# Side-chain changes at a nanobody interface with an alligator NLRP3-like protein

The surface covered by the binder was largely helical, with an aspartate and other polar residues lying beside a strip of aliphatic side chains. It belonged to NACHT, LRR and PYD domains-containing protein 3-like isoform X4 of Alligator mississippiensis, represented here by what may be a single domain. All structures and binding outcomes below were computed, and none was measured.

Target sequence: MSMDRRCADLESSLKHLGKAELKEFKVKLNKYKPQGGFQPVLWSELESADTLDIVRVLRGHFVEPYALQVAADIMALINKKDLESTLRQAHDLISIEAVQLR

Starting nanobody (VHH): QVQLVESGGGLVQAGGSLRLSCAASGSSFPIKLMGWYRQAPGKQRDFLAVIGSTGITKYADSVKGRFTISRDNAKNTAYLQMNSLKVEDTAVYYCAAVTAPDIGLIYWGQGTQVTVSS

Computed backbone of the complex, before any changes:
Amino acid sequence: MSMDRRCADLESSLKHLGKAELKEFKVKLNKYKPQGGFQPVLWSELESADTLDIVRVLRGHFVEPYALQVAADIMALINKKDLESTLRQAHDLISIEAVQLR
Amino acid sequence: QVQLVESGGGLVQAGGSLRLSCAASGSSFPIKLMGWYRQAPGKQRDFLAVIGSTGITKYADSVKGRFTISRDNAKNTAYLQMNSLKVEDTAVYYCAAVTAPDIGLIYWGQGTQVTVSS
Repeated sequence: MSMDRRCADLESSLKHLGKAELKEFKVKLNKYKPQGGFQPVLWSELESADTLDIVRVLRGHFVEPYALQVAADIMALINKKDLESTLRQAHDLISIEAVQLR
Repeated sequence: QVQLVESGGGLVQAGGSLRLSCAASGSSFPIKLMGWYRQAPGKQRDFLAVIGSTGITKYADSVKGRFTISRDNAKNTAYLQMNSLKVEDTAVYYCAAVTAPDIGLIYWGQGTQVTVSS
């Protein structure tokens, strides 16, 4: 249940982007330099991608919760502060669950 | 390399209050998660509270309503306000900073003693 909500947060956030904003998101994601242990996303994976394709790319490249942080970072770069905040809150929740009690 | 400095521990009477602080140094960005744990002699380390960089919190049931975690992102500092203290709260209190939860990168403070006397 919490996993399904986190997937919905990523997908629903991206669906709020208009066509120009989605293109800008793709450009920034292609240039994004991830933390160690993760590979950059190639333009060939993004060029023809729709929203669901981008969700799959993010989850496949970065897994959760890191995919949420990457998406939030990119929303900040394209000046979508409300979407950034939503994604950072989702990342906090999943991160808290992952590190609790240890 | 993150270093954590806890402060605010000490001796307090039952029913009293203490405020613990944990200042993180060595990071130019806000720490992702900051939390508090405690360990009494002969017991396991217990989770108390955690706060994310957006202010989202979680508390152990044993301290809900009595303890409040907060943070100042500009100072990379977390606080634990402990009210209505009980003798059972006597423990060493540890700060934790999770800088990269996605790879399990956690830093711990050395702990501060809290002793609650009846």

Numbering is sequential along each chain and follows no antibody scheme. Initially, binder K32 in CDR1 and S53 and T54 in CDR2 surrounded target D92, while binder L33, V50 and I56 together covered target L93, I96 and V99. Each mutant was made from, and compared with, the best design so far, termed the reference.

## 1. G52R, K58R and D102L

It would seem that G52R, K58R and D102L lowered predicted affinity. The binder adopted a different pose, with CDR2 R52 against target Q100 and R58 hydrogen bonding to the target backbone at V99 and Q100. Position 58 left target I96, and CDR3 position 102 left target P65 and Y66. The starting design remained the reference.

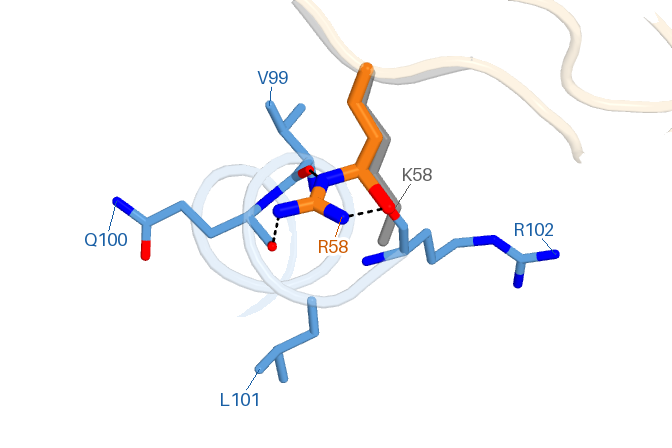
K58R near target V99, Q100 and R102, with the old binder overlaid on the new pose (old side chain gray, new orange, target residues blue). Each close-up shows one of several predicted models, with close polar atoms joined by dashes; only those that persist from model to model count as bonds in the text.

## 2. F29L, A100V and I103V

Against the reference, F29L, A100V and I103V were predicted to give a better binder. All three positions had made little or no contact. Now CDR1 L29 met target Q35, while in CDR3, V100 packed against target Q69 and H91, and V103 against target P65. The added packing probably helped, and all three changes were carried forward.

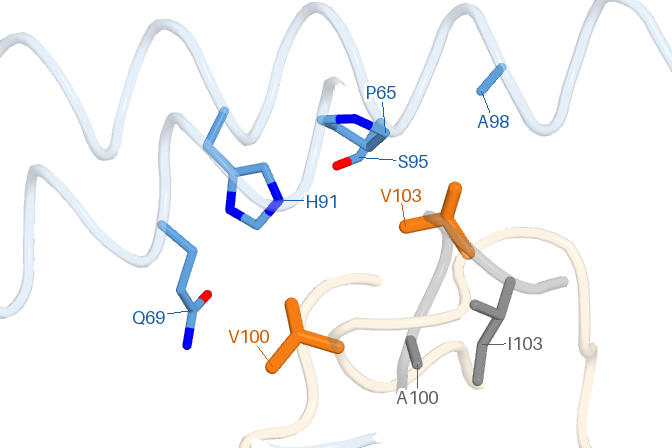
I103V and A100V near target P65, Q69 and H91, with the old binder overlaid on the new pose.

## 3. L33Q and G104A

In summary, L33Q with G104A was a large predicted setback. CDR1 L33 had covered target S95, I96 and V99. In a shifted pose, glutamine kept I96 and bonded to the S95 backbone but lost V99, while CDR3 A104 found no lasting contact. A polar amide probably suited this hydrophobic strip poorly, although its effect was not isolated.

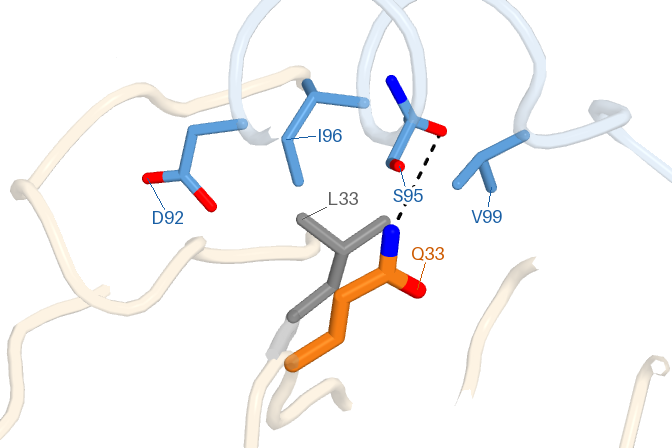
L33Q beside target D92, S95, I96 and V99.

## 4. P101V

P101V appeared to raise predicted affinity and was retained. In the reference, this CDR3 proline lay against target Q35, G36, F38 and Y66. Valine kept only the two aromatic partners, but binder V103 gained target S95 and A98. Removing the proline's backbone constraint may have let the loop settle more favorably.

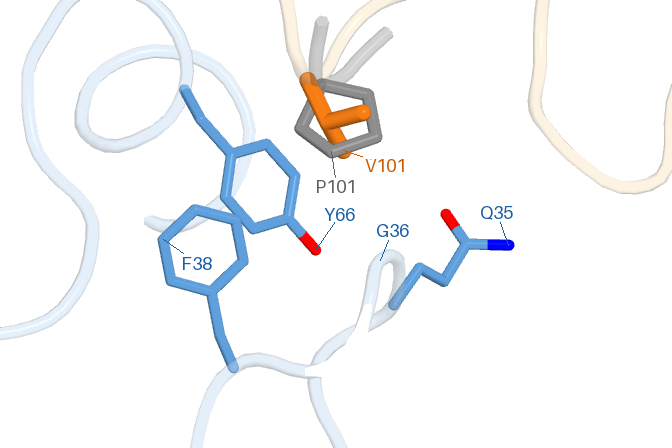
P101V beside target Q35, G36, F38 and Y66.

## 5. T54I and K58Y

Relative to the reference, T54I and K58Y in CDR2 were predicted to give a far poorer binder. Isoleucine preserved the packing and backbone bond of T54, but lacked the hydroxyl that had bonded to target D92. Tyrosine lost target I96 and the hydrogen bond to target Q100. Leaving the aspartate short of a partner plausibly contributed.

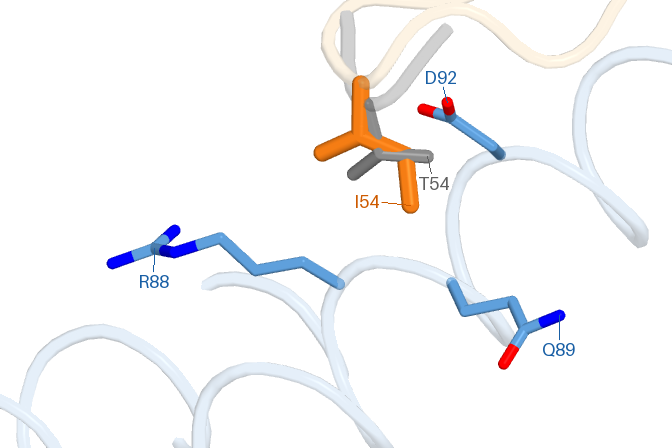
T54I beside target R88, Q89 and D92.

## 6. L29Y

The prediction for L29Y amounted to a neutral change. The larger CDR1 side chain kept target Q35 and added G36. Binder V101 moved toward the same residues and away from target F38, and binder K58 lost its hydrogen bond to target Q100. Gains and losses may have balanced, and leucine stayed.

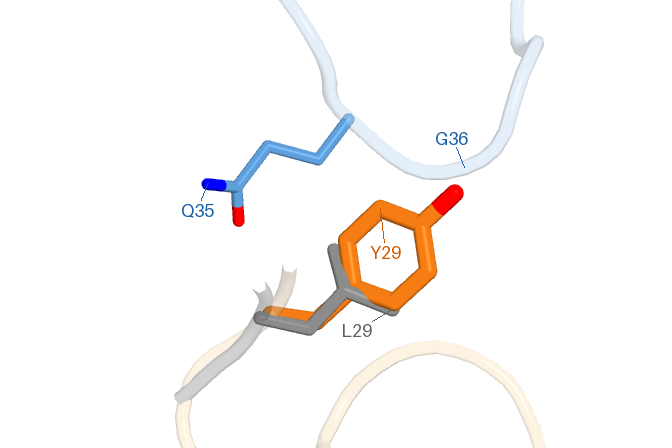
L29Y beside target Q35 and G36.

## 7. I56P, V101Y and G104S

It would seem that I56P, V101Y and G104S left modelled affinity far lower. CDR2 position 56 exchanged target Q89 for I96. In CDR3, Y101 bonded to the backbone of target G36 but lost Y66, and the S104 backbone bonded to target R102. The new bonds perhaps could not offset a constraining proline or disturbed CDR3 packing.

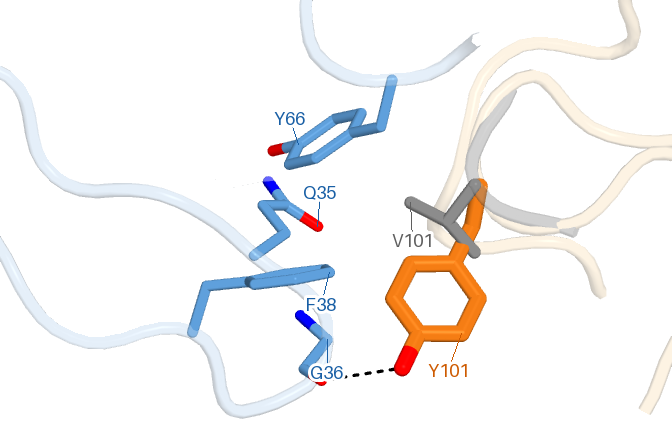
V101Y beside target Q35, G36, F38 and Y66.

## 8. G52S, S53T and V103H

Compared with the reference, G52S, S53T and V103H were predicted to yield a much poorer binder. No reliable pose emerged, so new contacts could not be assigned. Crowding was conceivable both at binder position 52, close to target D92, and at 103, where valine had fitted against target P65, S95 and A98.

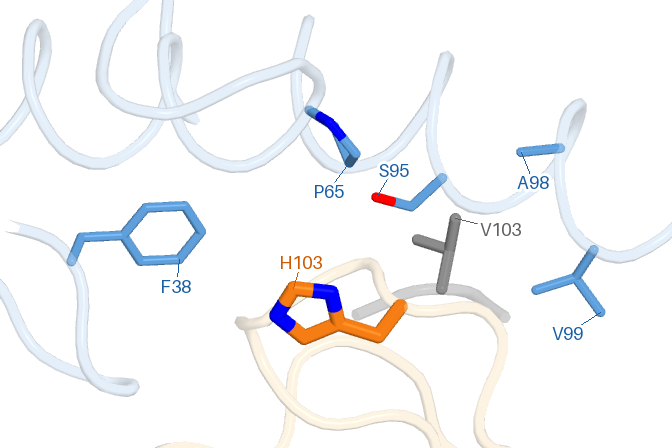
V103H overlaid on the reference pose, near target P65, S95 and A98.

## 9. K32Y, T54Y and K58Y

Taken together, K32Y, T54Y and K58Y were a severe predicted setback. Binder Y32 reached target P65 and Y66, and Y54 bonded to target R88, but the salt bridge and hydroxyl bond to target D92 disappeared. Binder Y58 made only glancing contact, and V100 lost target Y66, Q69 and H91. The aromatic rings apparently replaced more useful interactions.

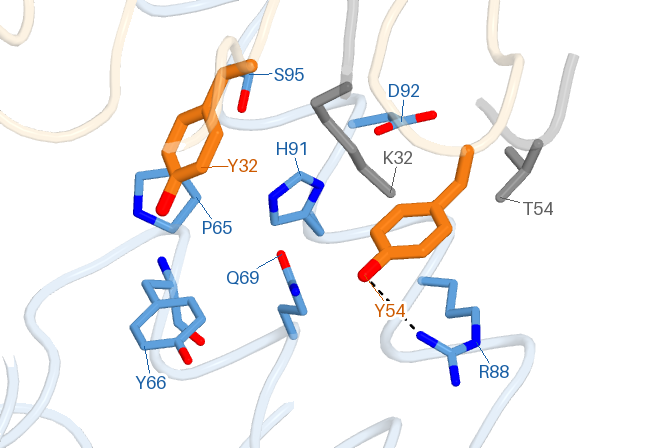
K32Y and T54Y among target P65, Y66, R88, H91 and D92.

## 10. G52D

G52D appeared to lower computed affinity sharply. The CDR2 glycine had only grazed target D92, whereas aspartate lay against target V99 in a different pose. Added bulk, perhaps compounded by repulsion between the two carboxylates, probably made the original arrangement untenable.

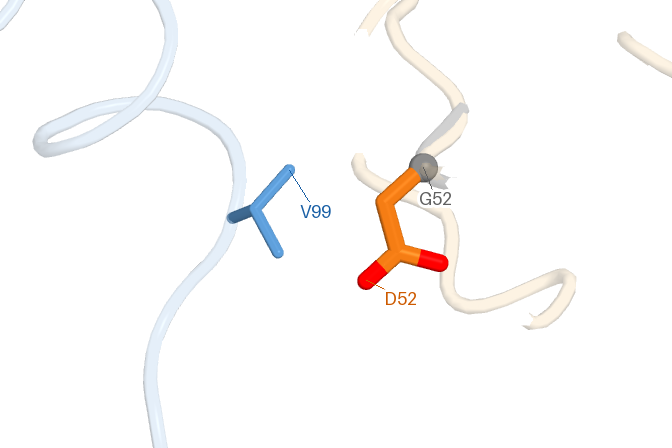
G52D near target V99, with the old binder overlaid on the new pose.

## 11. V50S, I56V and V101I

Against the reference, V50S, I56V and V101I were predicted to weaken binding greatly, and the mutant could not be placed with confidence. Binder V50 had covered target I96, I56 had reached target L93, and V101 had met target F38 and Y66. Reduced hydrophobic cover from CDR2 was one possible cause.

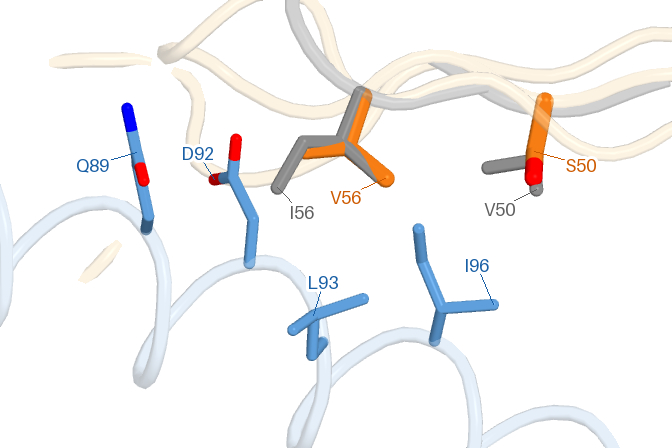
I56V and V50S overlaid on the reference pose, near target Q89, D92, L93 and I96.

## 12. G52H

The prediction for G52H was a large setback, with no dependable pose to inspect. As with aspartate, replacing this glycine alone was enough. Since histidine carries no negative charge, the result suggested a shortage of space beside target D92.

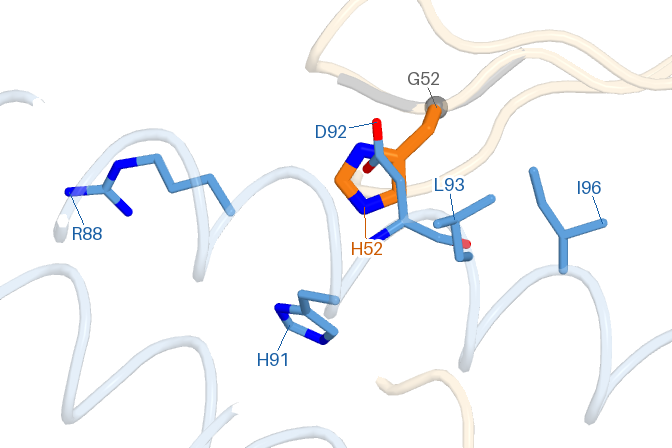
G52H overlaid on the reference pose, near target H91, D92, L93 and I96.

## 13. P30S and S53T

It would seem that P30S and S53T raised predicted affinity. CDR1 P30 had only brushed target Q35, whereas serine bonded to it through both backbone and side chain. CDR2 T53 kept the backbone bond to target D92 and added one from its hydroxyl. Either gain could have been responsible, and both changes entered the reference.

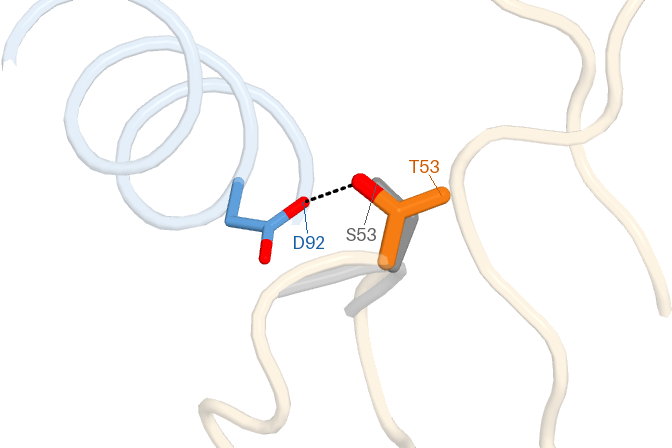
S53T beside target D92.

## 14. S30R, K32N and G52A

Relative to the new reference, S30R, K32N and G52A were predicted to give a poorer binder. Binder R30 formed a salt bridge with target D73 but approached the like charge of target R88. Binder N32 replaced the salt bridge to target D92 with hydrogen bonds, and A52 pressed on that aspartate, while T53 lost both bonds to it. Disruption around target D92 probably outweighed the gains.

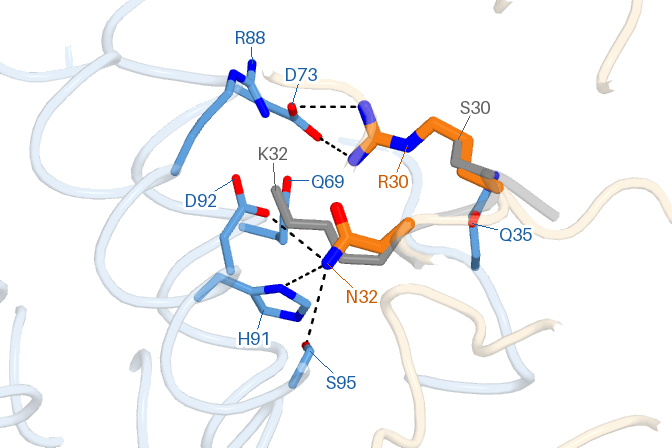
K32N and S30R among target Q35, D73, R88, H91, D92 and S95.

## 15. S30T and V103A

In summary, S30T with V103A was a predicted setback. Binder T30 preserved both bonds to target Q35, but A103 no longer reached target P65, S95 or A98. Binder K32 also lost its salt bridge to target D92. These losses offered a likely explanation, although neither change was tested alone.

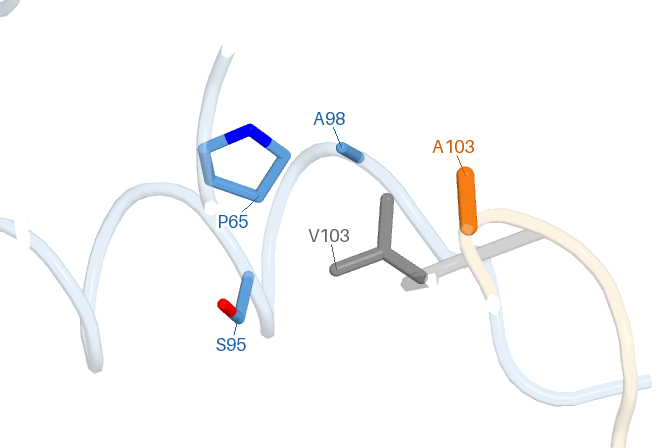
V103A beside target P65, S95 and A98.

## 16. L33E, I56V and V100T

L33E, I56V and V100T appeared to leave modelled affinity far lower, and no trustworthy pose was found. In the reference arrangement, they would have put a charge against target I96 and V99, shortened the side chain covering target L93, and set a hydroxyl near target Y66, Q69 and H91. Any of these might have undermined packing.

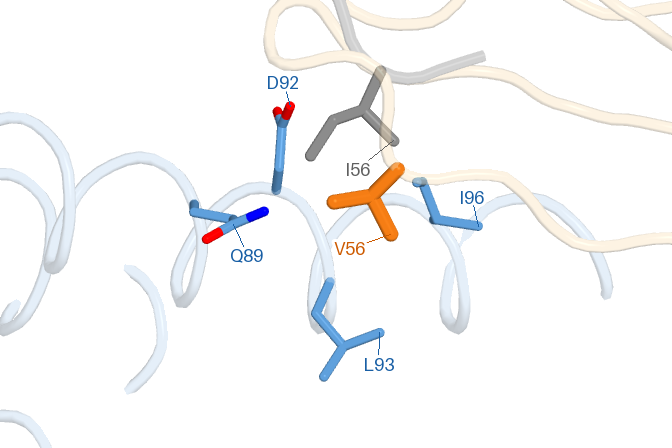
I56V with target Q89, D92, L93 and I96.

## 17. V103I and L105K

Against the reference, V103I and L105K in CDR3 were predicted to leave binding about unchanged. Isoleucine kept valine's contacts with target P65, S95 and A98, and its backbone bonded to target R102. Position 105 still only skimmed that arginine. The preserved packing probably explained the tolerance, and neither change was kept.

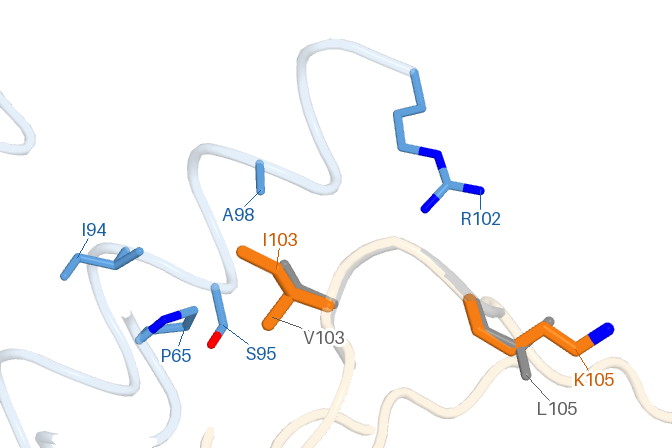
V103I and L105K near target P65, S95, A98 and R102.

## 18. G55L

The computed result for G55L was neutral. Like glycine, leucine at this CDR2 position scarcely met target D92, and neighboring binder I56 lost its packing on that residue. The added side chain presumably lay outside the interface, and glycine was retained.

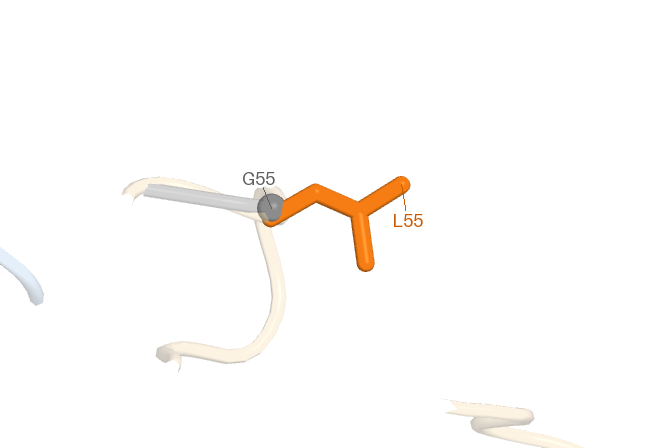
G55L, with no target residue near enough to be drawn.

## 19. V101A and G104D

It would seem that V101A and G104D lowered predicted affinity. In CDR3, A101 kept target Q35 and Y66 but lost F38, while D104 formed a salt bridge to target R102 in place of glycine's backbone bond. The charge pair may not have repaid the reduced packing or the loss of glycine's flexibility.

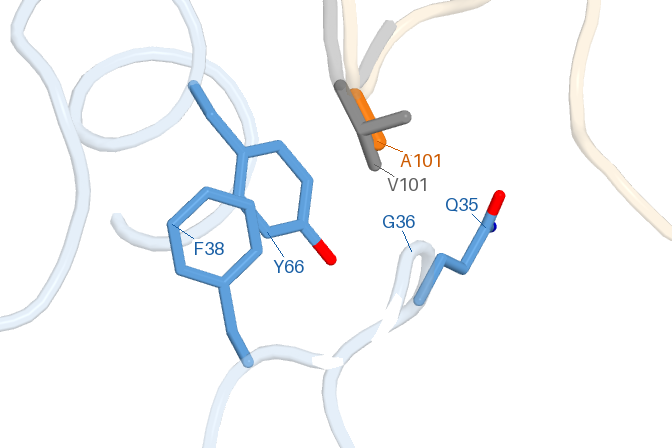
V101A beside target Q35, G36, F38 and Y66.

## The resulting design and the target's preferences

The best design was mutant 13, which carried F29L, P30S, S53T, A100V, P101V and I103V. It was predicted to bind far better than the starting nanobody, through a confidently modelled interface.

Final sequence: QVQLVESGGGLVQAGGSLRLSCAASGSSLSIKLMGWYRQAPGKQRDFLAVIGTTGITKYADSVKGRFTISRDNAKNTAYLQMNSLKVEDTAVYYCAAVTVVDVGLIYWGQGTQVTVSS

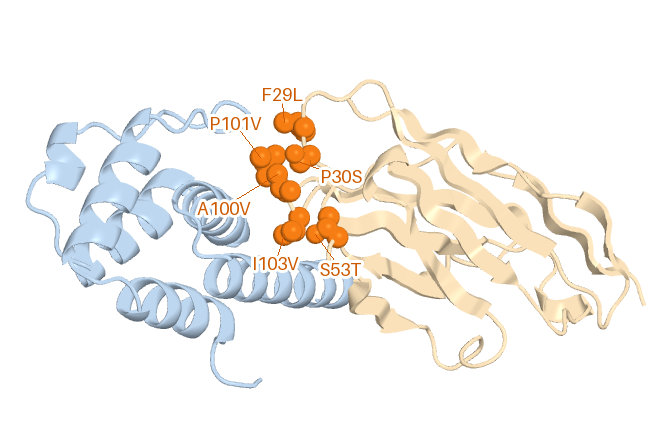
The whole final complex, with the target pale blue, the binder pale orange and side chains differing from the start as orange spheres.

The predictions favored a polar cluster around target D92, comprising lysine at binder position 32 and threonines at 53 and 54, with glycine leaving room at 52. Beside it, they favored aliphatic residues at binder 33, 50 and 56 over target L93, I96 and V99, flanked by binder F47 and K58 at target Q100. Valines at binder 100, 101 and 103 suited the surface spanning target F38, P65, Y66 and H91, with isoleucine tolerated at 103. Leucine or tyrosine at binder 29 and a small hydroxyl side chain at 30 engaged target Q35.

The clearest change to avoid was adding a side chain at binder 52. On the less direct evidence of combined changes, the predictions also disfavored polar residues over the hydrophobic strip, tyrosines at binder 32, 54 or 58, and alanine at binder 101 or 103.